Antibody side chains at the surface of an ArsR family regulator

An arginine on a helix, one turn from a glutamate, was the most distinctive residue of the site studied here. The target was a DNA-binding transcriptional regulator of the ArsR family from Gammaproteobacteria, and the binder was an antibody Fv. All structures and binding effects described below were computed, and none was measured.

Target sequence: MKRQTAINAFAALAHDVRLGIFQRLVEAGPAGMAAGRIADKLAISPSSLTFHIAHLERAGLVHSRREGRSIIYSADFGAMGSLVDFLTDKCCGGQPEVCRDLGRKQHKAS

Starting antibody: VH: EVQLVESGGGLVQPGGSLRLSCAASGFTLSYYVIHWVRQAPGKGLEWVARINPGQGYTRYADSVKGRFTISADTSKNTAYLQMNSLRAEDTAVYYCSRQDMIIDIALDVWGQGTLVTVSS VL: DIQMTQSPSSLSASVGDRVTITCRASQDIYNFLAWYQQKPGKAPKLLIYSGSTLQSGVPSRFSGSRSGTDFTLTISSLQPEDFATYYCQQDMSAYYTFGQGTKVEIK

Here is the predicted structure of the unmutated complex.
């Protein structure tokens, strides 16, 4: 991932509403979520959703598809993975095993 | 300490009006969605209304739409439920609760409730 | 409208029993389901959100799971303080709905 692409992605996530949108789409998985449901879930207006999700889309963090009369948004999991990889490149003070677990699916432990 | 306290419940005749208050302390109201949930005696929980105080955006259950109005005064850190045209079936304990819209925690803080009795 | 069908409506159990309560959504709600505990005369208390995430301060004997539109609350070993009424609630839609509740009584 190029440096400018990573900066644009972080700038897009640096907002309460946009962070909320992205997290809801990650939770919805690859199937995504209809625009109206996202707005309802976050208790925001349709125009507020349109404004903020366009910012995420321009940053490559979400994409959309049409299903009938609905627009379905999905998180770009490839872009998300690339962003995590960018953050962790050469990280952890030369202790690679600390960074190795960041991309691994976590077990639900108490 | 994070806390919600309801007030304004009481006895009212059918067709009357009542205004409930939900005072928040220990957190800023405008960062949360505020809900009203009611429970009739011996019955289950019924969602009534919600407001995003930062946006002013509201939603109502069909059973109260047109009769109840949810509002918030962020300068007083308080939400309100204006209840008009009250009916016997509106008799319930009314709880307010909050929801974090960012980290998607459900209704994590509840008040202790205020009783509304609608009786002739 | 998303309807939540909760079962059973009541059950009797002994301290130490494993208790299971189920809740079915009328449509896909992803993992946007919460479980609440309510004792008589008290406000509801959040136990589990997002289907399976334990709220802070809730004992680990409580767990939640999902299979499609079916959600389950499990208490692995019932304690005296767990005798209460339990509610599921979907928070996918702006028109929130609760299950009708399950009363857990001492046998």
């Amino acid at each position: 991932m190029k440096r400018q692409t990573a900066i644009n992605a972080f700038a897009a996530l640096a907002h309460d509403v946009r962070l909320g949108i992205f997290q809801r789409l990650v939770e919805a998985g690859p199937a995504g979520m209809a625009a109206g449901r996202i707005a309802d879930k976050l208790a925001i207006s349709p125009s507020s959703l349109t404004f903020h999700i366009a910012h995420l889309e321009r940053a490559g963090l979400v994409h959309s598809r049409r299903e009938g009369r609905s627009i379905i948004y999905s998180a770009d999991f490839g872009a998300m993975g690339s962003l995590v990889d960018f953050l962790t490149d050469k990280c952890c003070g030369g202790q690679p095993e600390v960074c190795r677990d960041l991309g691994r699916k976590q077990h639900k432990a108490s | 300490e994070v806390q919600l306290v309801e007030s304004g419940g009481g006895l009212v005749q059918p067709g009357g009006s009542l205004r409930l208050s939900c005072a928040a302390s220990g957190f800023t109201l405008s960062y949360y969605v505020i809900h009203w949930v009611r429970q009739a005696p011996g019955k289950g929980l019924e969602w009534v209304a919600r407001i995003n105080p930062g946006q002013g955006y509201t939603r109502y259950a069909d059973s109260v739409k047109g009769r109840f109005t949810i509002s918030a005064d962020t300068s007083k850190n308080t939400a309100y439920l204006q209840m008009n045209s009250l009916r016997a079936e509106d008799t319930a304990v009314y709880y307010c609760s909050r929801q974090d819209m960012i980290i998607d925690i459900a209704l994590d803080v509840w008040g202790q409730g205020t009783l509304v009795t609608v009786s002739s | 409208d998303i309807q939540m069908t909760q079962s059973p409506s009541s059950l009797s159990a002994s301290v130490g029993d494993r208790v299971t309560i189920t809740c079915r959504a009328s449509q896909d709600i992803y993992n946007f389901l919460a479980w609440y505990q309510q004792k008589p005369g008290k406000a509801p208390k959040l136990l589990i959100y997002s289907g399976s995430t334990l709220q802070s301060g809730v004992p680990s004997r409580f767990s939640g799971s999902r299979s499609g539109t079916d959600f389950t609350l499990t208490i692995s070993s019932l304690q005296p303080e767990d005798f209460a009424t339990y509610y599921c609630q979907q928070d996918m839609s702006a028109y929130y709905t609760f299950g009708q509740g399950t009363k857990v009584e001492i046998k």

Numbering runs sequentially along each chain, and residues without a heavy-chain or light-chain label belong to the target. The arginine, Arg24, shared its helix with Glu27. Another helix carried Arg37, Asp40 and Lys41, flanked by loops containing Met33 on one side and Ala43, Ile44 and Ser45 on the other. Each candidate was built from, and compared with, the best design so far.

The first candidate combined heavy-chain Y57K and D104Y. The tyrosine, in CDR-H2, had rested against Ile44 and Ser45, while the aspartate, in CDR-H3, had formed salt bridges with Arg24 and Lys41 close to the like charge of Glu27. The pair was expected to hurt binding greatly, and no reliable pose emerged. A ring may have been too bulky at position 104, or lysine a poor substitute for aromatic packing.

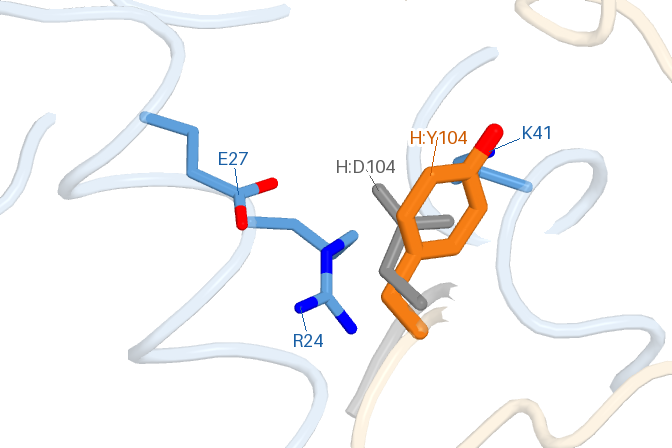
Heavy-chain D104Y, laid onto the earlier pose beside Arg24, Glu27 and Lys41, with the old side chain gray, the new one orange and target residues blue. In every panel, a dashed line is a polar contact in that particular model; the discussion ignores those that don't recur across predictions.

Heavy-chain I102Q was next paired with light-chain M92D. The isoleucine had touched Asp16 and hydrogen-bonded to Arg24 through its backbone, and the CDR-L3 methionine had lain against Met33 and Arg37. This candidate was expected to be a much weaker binder. Its placement was uncertain, but both replacements put polar groups where nonpolar ones had packed, plausibly at a cost in desolvation.

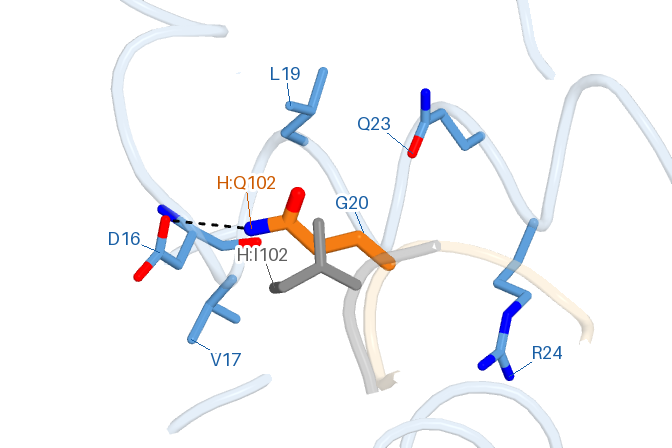
Heavy-chain I102Q with Asp16, Gly20, Arg24 and their neighbours.

Heavy-chain R50N shortened a CDR-H2 arginine that had hydrogen-bonded to the backbone of Asp40 and leaned on Ala43. On its own, it was expected to hurt severely. The complex could not be modelled with confidence, and asparagine probably lacked the reach to donate that hydrogen bond.

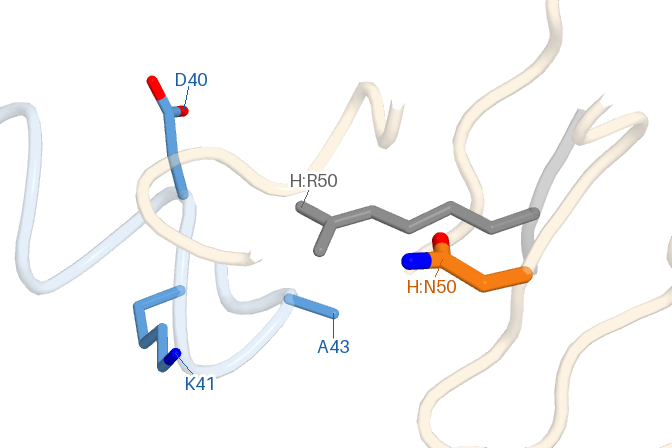
Heavy-chain R50N near Asp40, Lys41 and Ala43.

Light-chain Y30A and F32I altered CDR-L1. The tyrosine had covered Ala28 and Met33 and hydrogen-bonded to the backbone of Gly32, while the phenylalanine had sat among Arg24, Glu27, Met33 and Lys41. A far weaker binder was expected, with no dependable pose. Losing both rings presumably removed much of the packing surface, though their shares could not be separated.

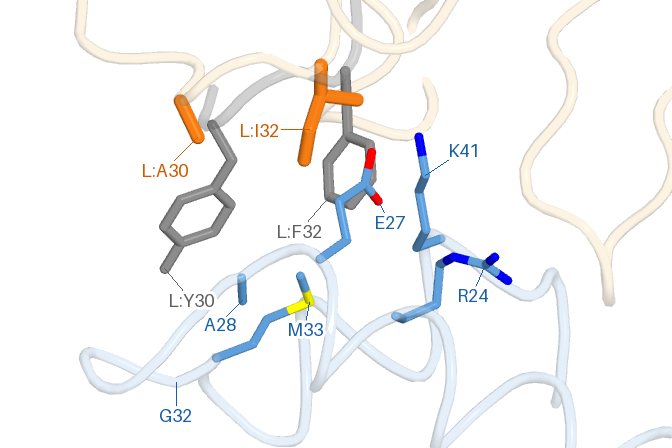
Light-chain Y30A and F32I with Arg24, Glu27, Ala28, Gly32, Met33 and Lys41.

Heavy-chain R50S and Y57R replaced the arginine that reached Asp40 and the tyrosine beside Ile44 and Ser45. Together they were expected to hurt badly, and the antibody's position was again unresolved. Serine, like asparagine, was probably too short at position 50, so little could be inferred about arginine at position 57.

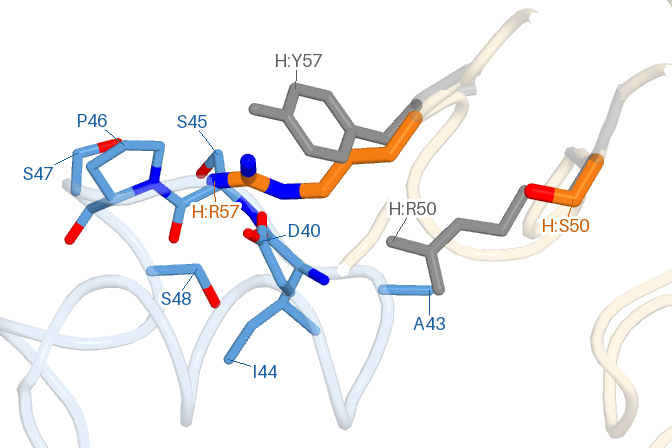
Heavy-chain R50S and Y57R, laid onto the earlier pose by Asp40, Ala43, Ile44 and Ser45.

Heavy-chain D104W with light-chain F32K exchanged the aspartate paired with Arg24 and Lys41 and the ring packed against those same residues. The result was expected to bind far more weakly. No trustworthy structure was obtained, but removing a negative charge and adding a positive one seemed ill suited to this basic pair, and tryptophan may have crowded it.

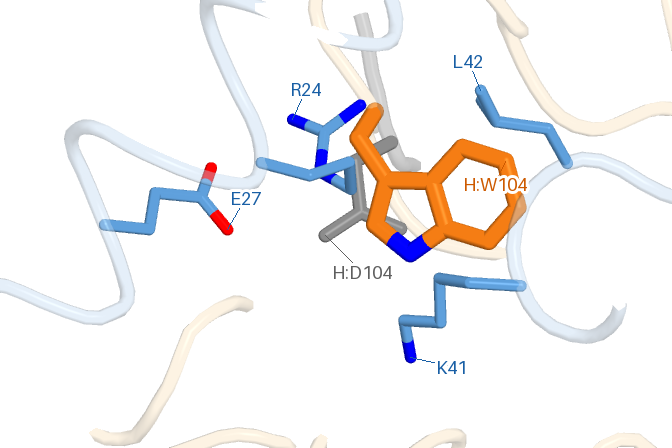
Heavy-chain D104W beside Arg24, Glu27, Lys41 and Leu42.

Heavy-chain I103G removed a side chain that had only grazed Gln23 and Arg24. It was expected to hurt, though less than the preceding replacements, and it left the pose in doubt. Such marginal contacts did not explain the loss; glycine may have loosened CDR-H3.

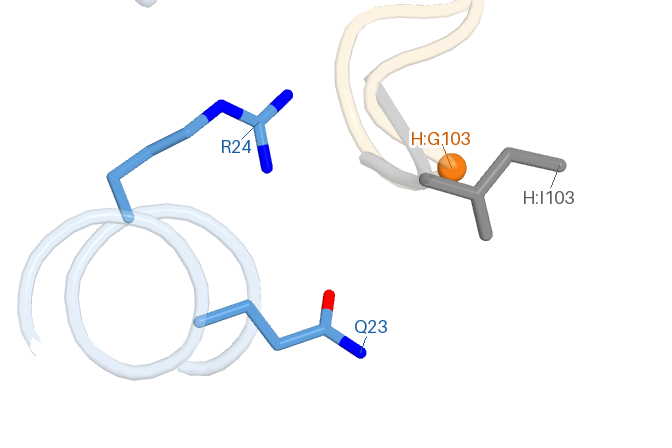
Heavy-chain I103G near Gln23 and Arg24.

Heavy-chain Q55E was combined with light-chain T53N. The CDR-H2 glutamine had brushed Ala43 and Ser48, and the CDR-L2 threonine had made no lasting contact. This candidate was expected to be a stronger binder, and both replacements were carried forward. The glutamate packed against Ile44, whereas the asparagine stayed clear of the target. That pointed to the heavy-chain replacement, although neither was tested alone.

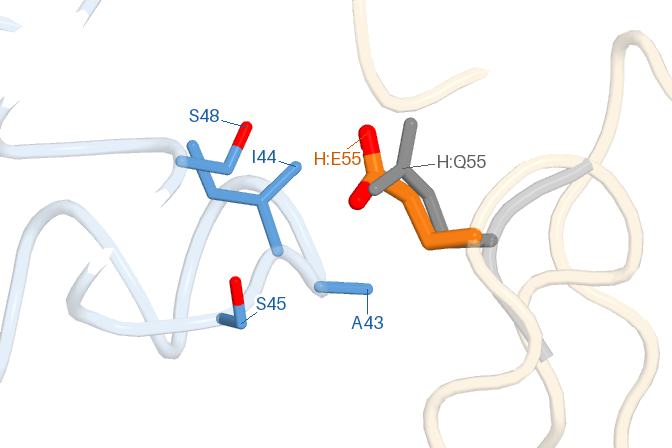
Heavy-chain Q55E with Ala43, Ile44, Ser45 and Ser48.

Light-chain F32Y added a hydroxyl to the ring, which at this stage touched Arg24, Met33 and Lys41. The replacement was expected to help and was retained. The tyrosine still packed against Arg24 and Lys41 and now hydrogen-bonded to Glu27. Elsewhere, heavy-chain Ile102 reached Gly20 and heavy-chain Met101 left Lys41. The likely benefit was a donor for the carboxylate, gained without giving up the ring.

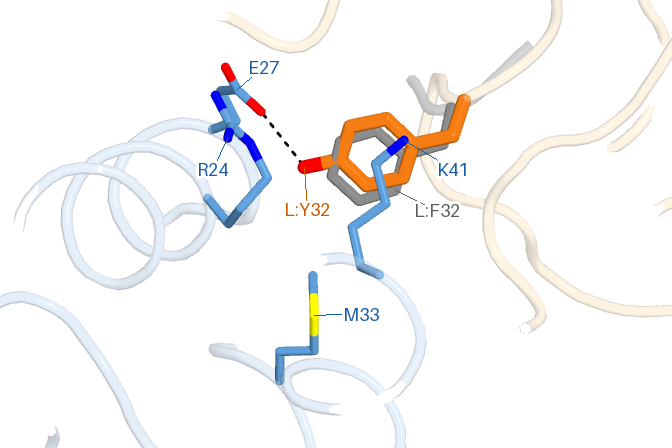
Light-chain F32Y among Arg24, Glu27, Met33 and Lys41.

Heavy-chain Y57G and light-chain S93A removed the ring against Ile44 and Ser45 and a hydroxyl at the fringe of Asp40. A weaker binder was expected, so neither was kept. The glycine scarcely met Ala43, the alanine only skimmed Arg37 and Asp40, and light-chain Ala94 lost Asp40. New contacts from heavy-chain Asn52 and Ile102 apparently failed to offset what was lost, most likely the cover over the Ile44 loop.

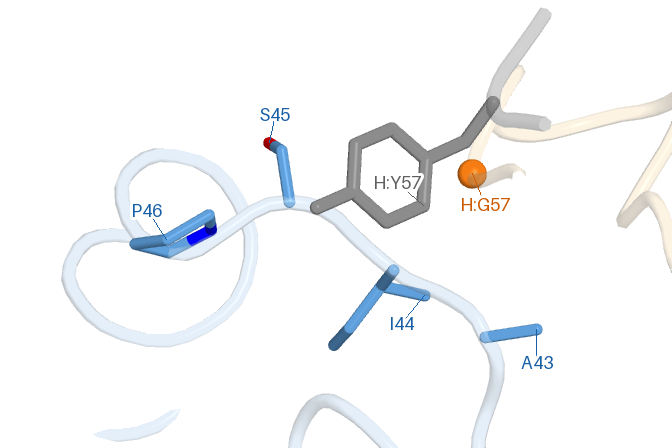
Heavy-chain Y57G beside Ala43, Ile44, Ser45 and Pro46.

Heavy-chain D104E lengthened the acid between Arg24 and Lys41, and light-chain Y32F removed the hydroxyl bonded to Glu27. The combination was expected to hurt greatly. The glutamate kept the salt bridges and remained near Glu27, while the phenylalanine packed without the hydrogen bond. Light-chain Asp28 also lost its backbone bond to Arg37. Undoing the earlier gain probably accounted for some of the loss, and the longer acid may have fitted poorly, but the contacts did not fully explain its size.

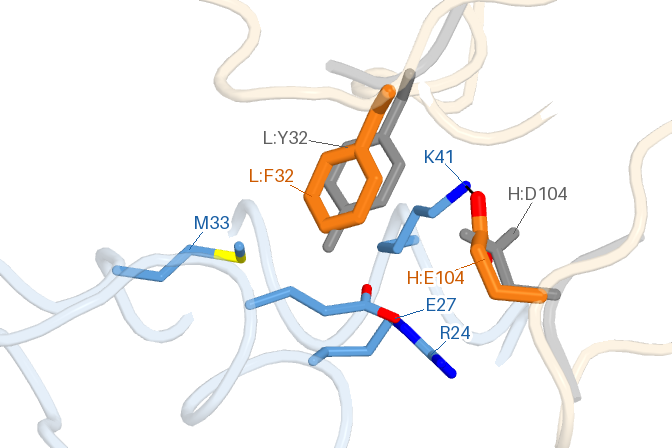
Heavy-chain D104E and light-chain Y32F with Arg24, Glu27, Met33 and Lys41.

Heavy-chain I102T and light-chain Y32W replaced the isoleucine touching Asp16, Gly20 and Arg24 and the tyrosine bonded to Glu27. This candidate was expected to be a weaker binder and was set aside. Tryptophan preserved the bond to Glu27, but threonine held only Asp16, losing the backbone bond to Arg24. Light-chain Asp28 and Met92 lost Arg37 and Met33, respectively. Either the polar threonine or displacement by the larger ring could have been responsible.

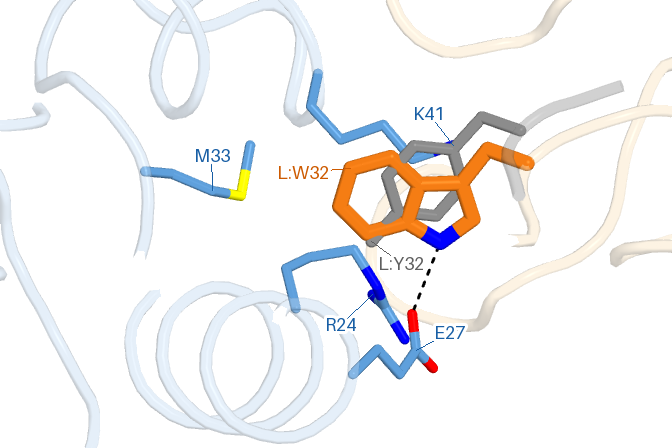
Light-chain Y32W among Arg24, Glu27, Met33 and Lys41.

Heavy-chain M101I and D104N both lay in CDR-H3. The methionine had touched Leu42 and bonded to Arg24 through its backbone, and the aspartate still bridged Arg24 and Lys41. The pair was expected to help, and it entered the best design so far. Isoleucine kept those contacts and added Lys41, although heavy-chain Ile102 lost Gly20. Asparagine packed against Arg24 and hydrogen-bonded to Lys41, giving up the salt bridges but also the repulsion from Glu27. Closer packing, relief of that repulsion, or both may have supplied the gain.

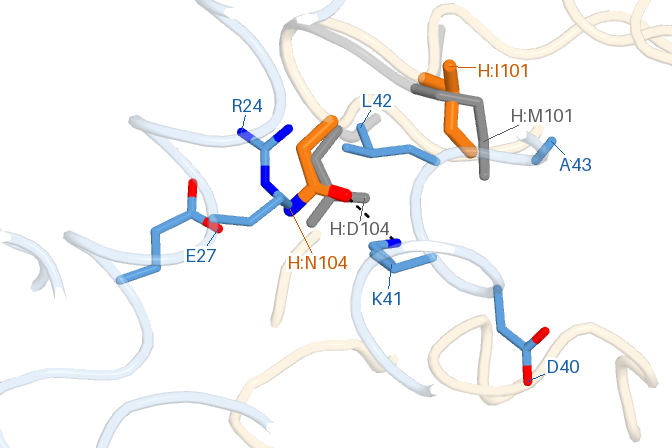
Heavy-chain M101I and D104N with Arg24, Glu27, Lys41 and Leu42.

Heavy-chain I101T and I102V trimmed the isoleucines touching Lys41 and Leu42, and Asp16, respectively. Binding was expected to be essentially unchanged, and the isoleucines stayed. Both backbone bonds to Arg24 survived and valine still met Asp16, though threonine lost Lys41. Smaller branched residues seemed adequate here, perhaps aided by new packing of heavy-chain Val33 on Ala43 and light-chain Tyr32 on Glu27.

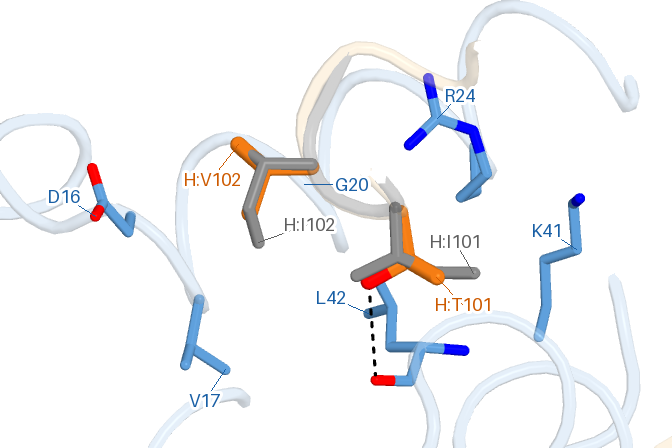
Heavy-chain I101T and I102V with Asp16, Arg24, Lys41 and Leu42.

Heavy-chain Y57V and N104D replaced the ring now covering Ala43, Ile44 and Ser45 and the amide bonded to Lys41. The candidate was expected to bind about equally well and was not adopted. Valine maintained the loop contacts, suggesting that a ring was dispensable. Aspartate restored both the salt bridge to Lys41 and the repulsion from Glu27, which may have roughly cancelled, and heavy-chain Arg59 regained a salt bridge to Asp40.

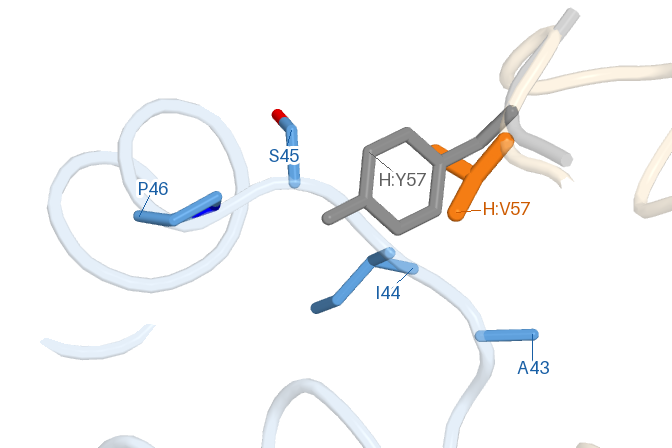
Heavy-chain Y57V beside Ala43, Ile44, Ser45 and Pro46.

The best design overall therefore carried heavy-chain Q55E, M101I and D104N with light-chain F32Y and T53N. It was expected to be a far stronger binder than the starting antibody, and its interface was modelled with confidence, including a hydrogen bond from heavy-chain Glu55 to Ser48.

Final antibody: VH: EVQLVESGGGLVQPGGSLRLSCAASGFTLSYYVIHWVRQAPGKGLEWVARINPGEGYTRYADSVKGRFTISADTSKNTAYLQMNSLRAEDTAVYYCSRQDIIINIALDVWGQGTLVTVSS VL: DIQMTQSPSSLSASVGDRVTITCRASQDIYNYLAWYQQKPGKAPKLLIYSGSNLQSGVPSRFSGSRSGTDFTLTISSLQPEDFATYYCQQDMSAYYTFGQGTKVEIK

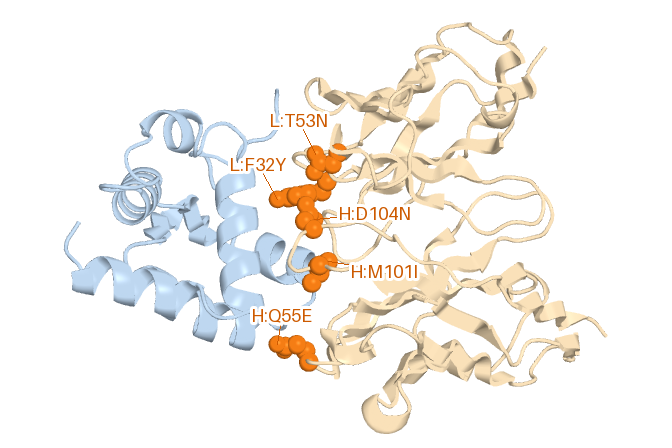
The final complex, with the target pale blue, the binder pale orange and side chains that differ from the start as orange spheres.

Around Arg24, Glu27 and Lys41, the predictions favored a tyrosine at light-chain position 32, offering both a ring and a hydrogen-bond donor, and a compact asparagine or aspartate at heavy-chain position 104. They favored branched residues at heavy-chain positions 101 and 102, with backbones bonded to Arg24. From Asp40 to Ser48, they favored the long arginine at heavy-chain position 50, a packing side chain such as tyrosine or valine at 57, and probably glutamate at 55. Light-chain Tyr30 and Met92 covered Met33, and light-chain Asp91 paired with Lys41 but was never varied.

The clearest changes to avoid were shortening heavy-chain Arg50 and placing glycine at heavy-chain position 103. On the less certain evidence of paired replacements, the predictions also disfavored larger residues at heavy-chain position 104, polar ones at 102, glycine or a positive charge at 57, an acid at light-chain position 92, and loss of the CDR-L1 rings.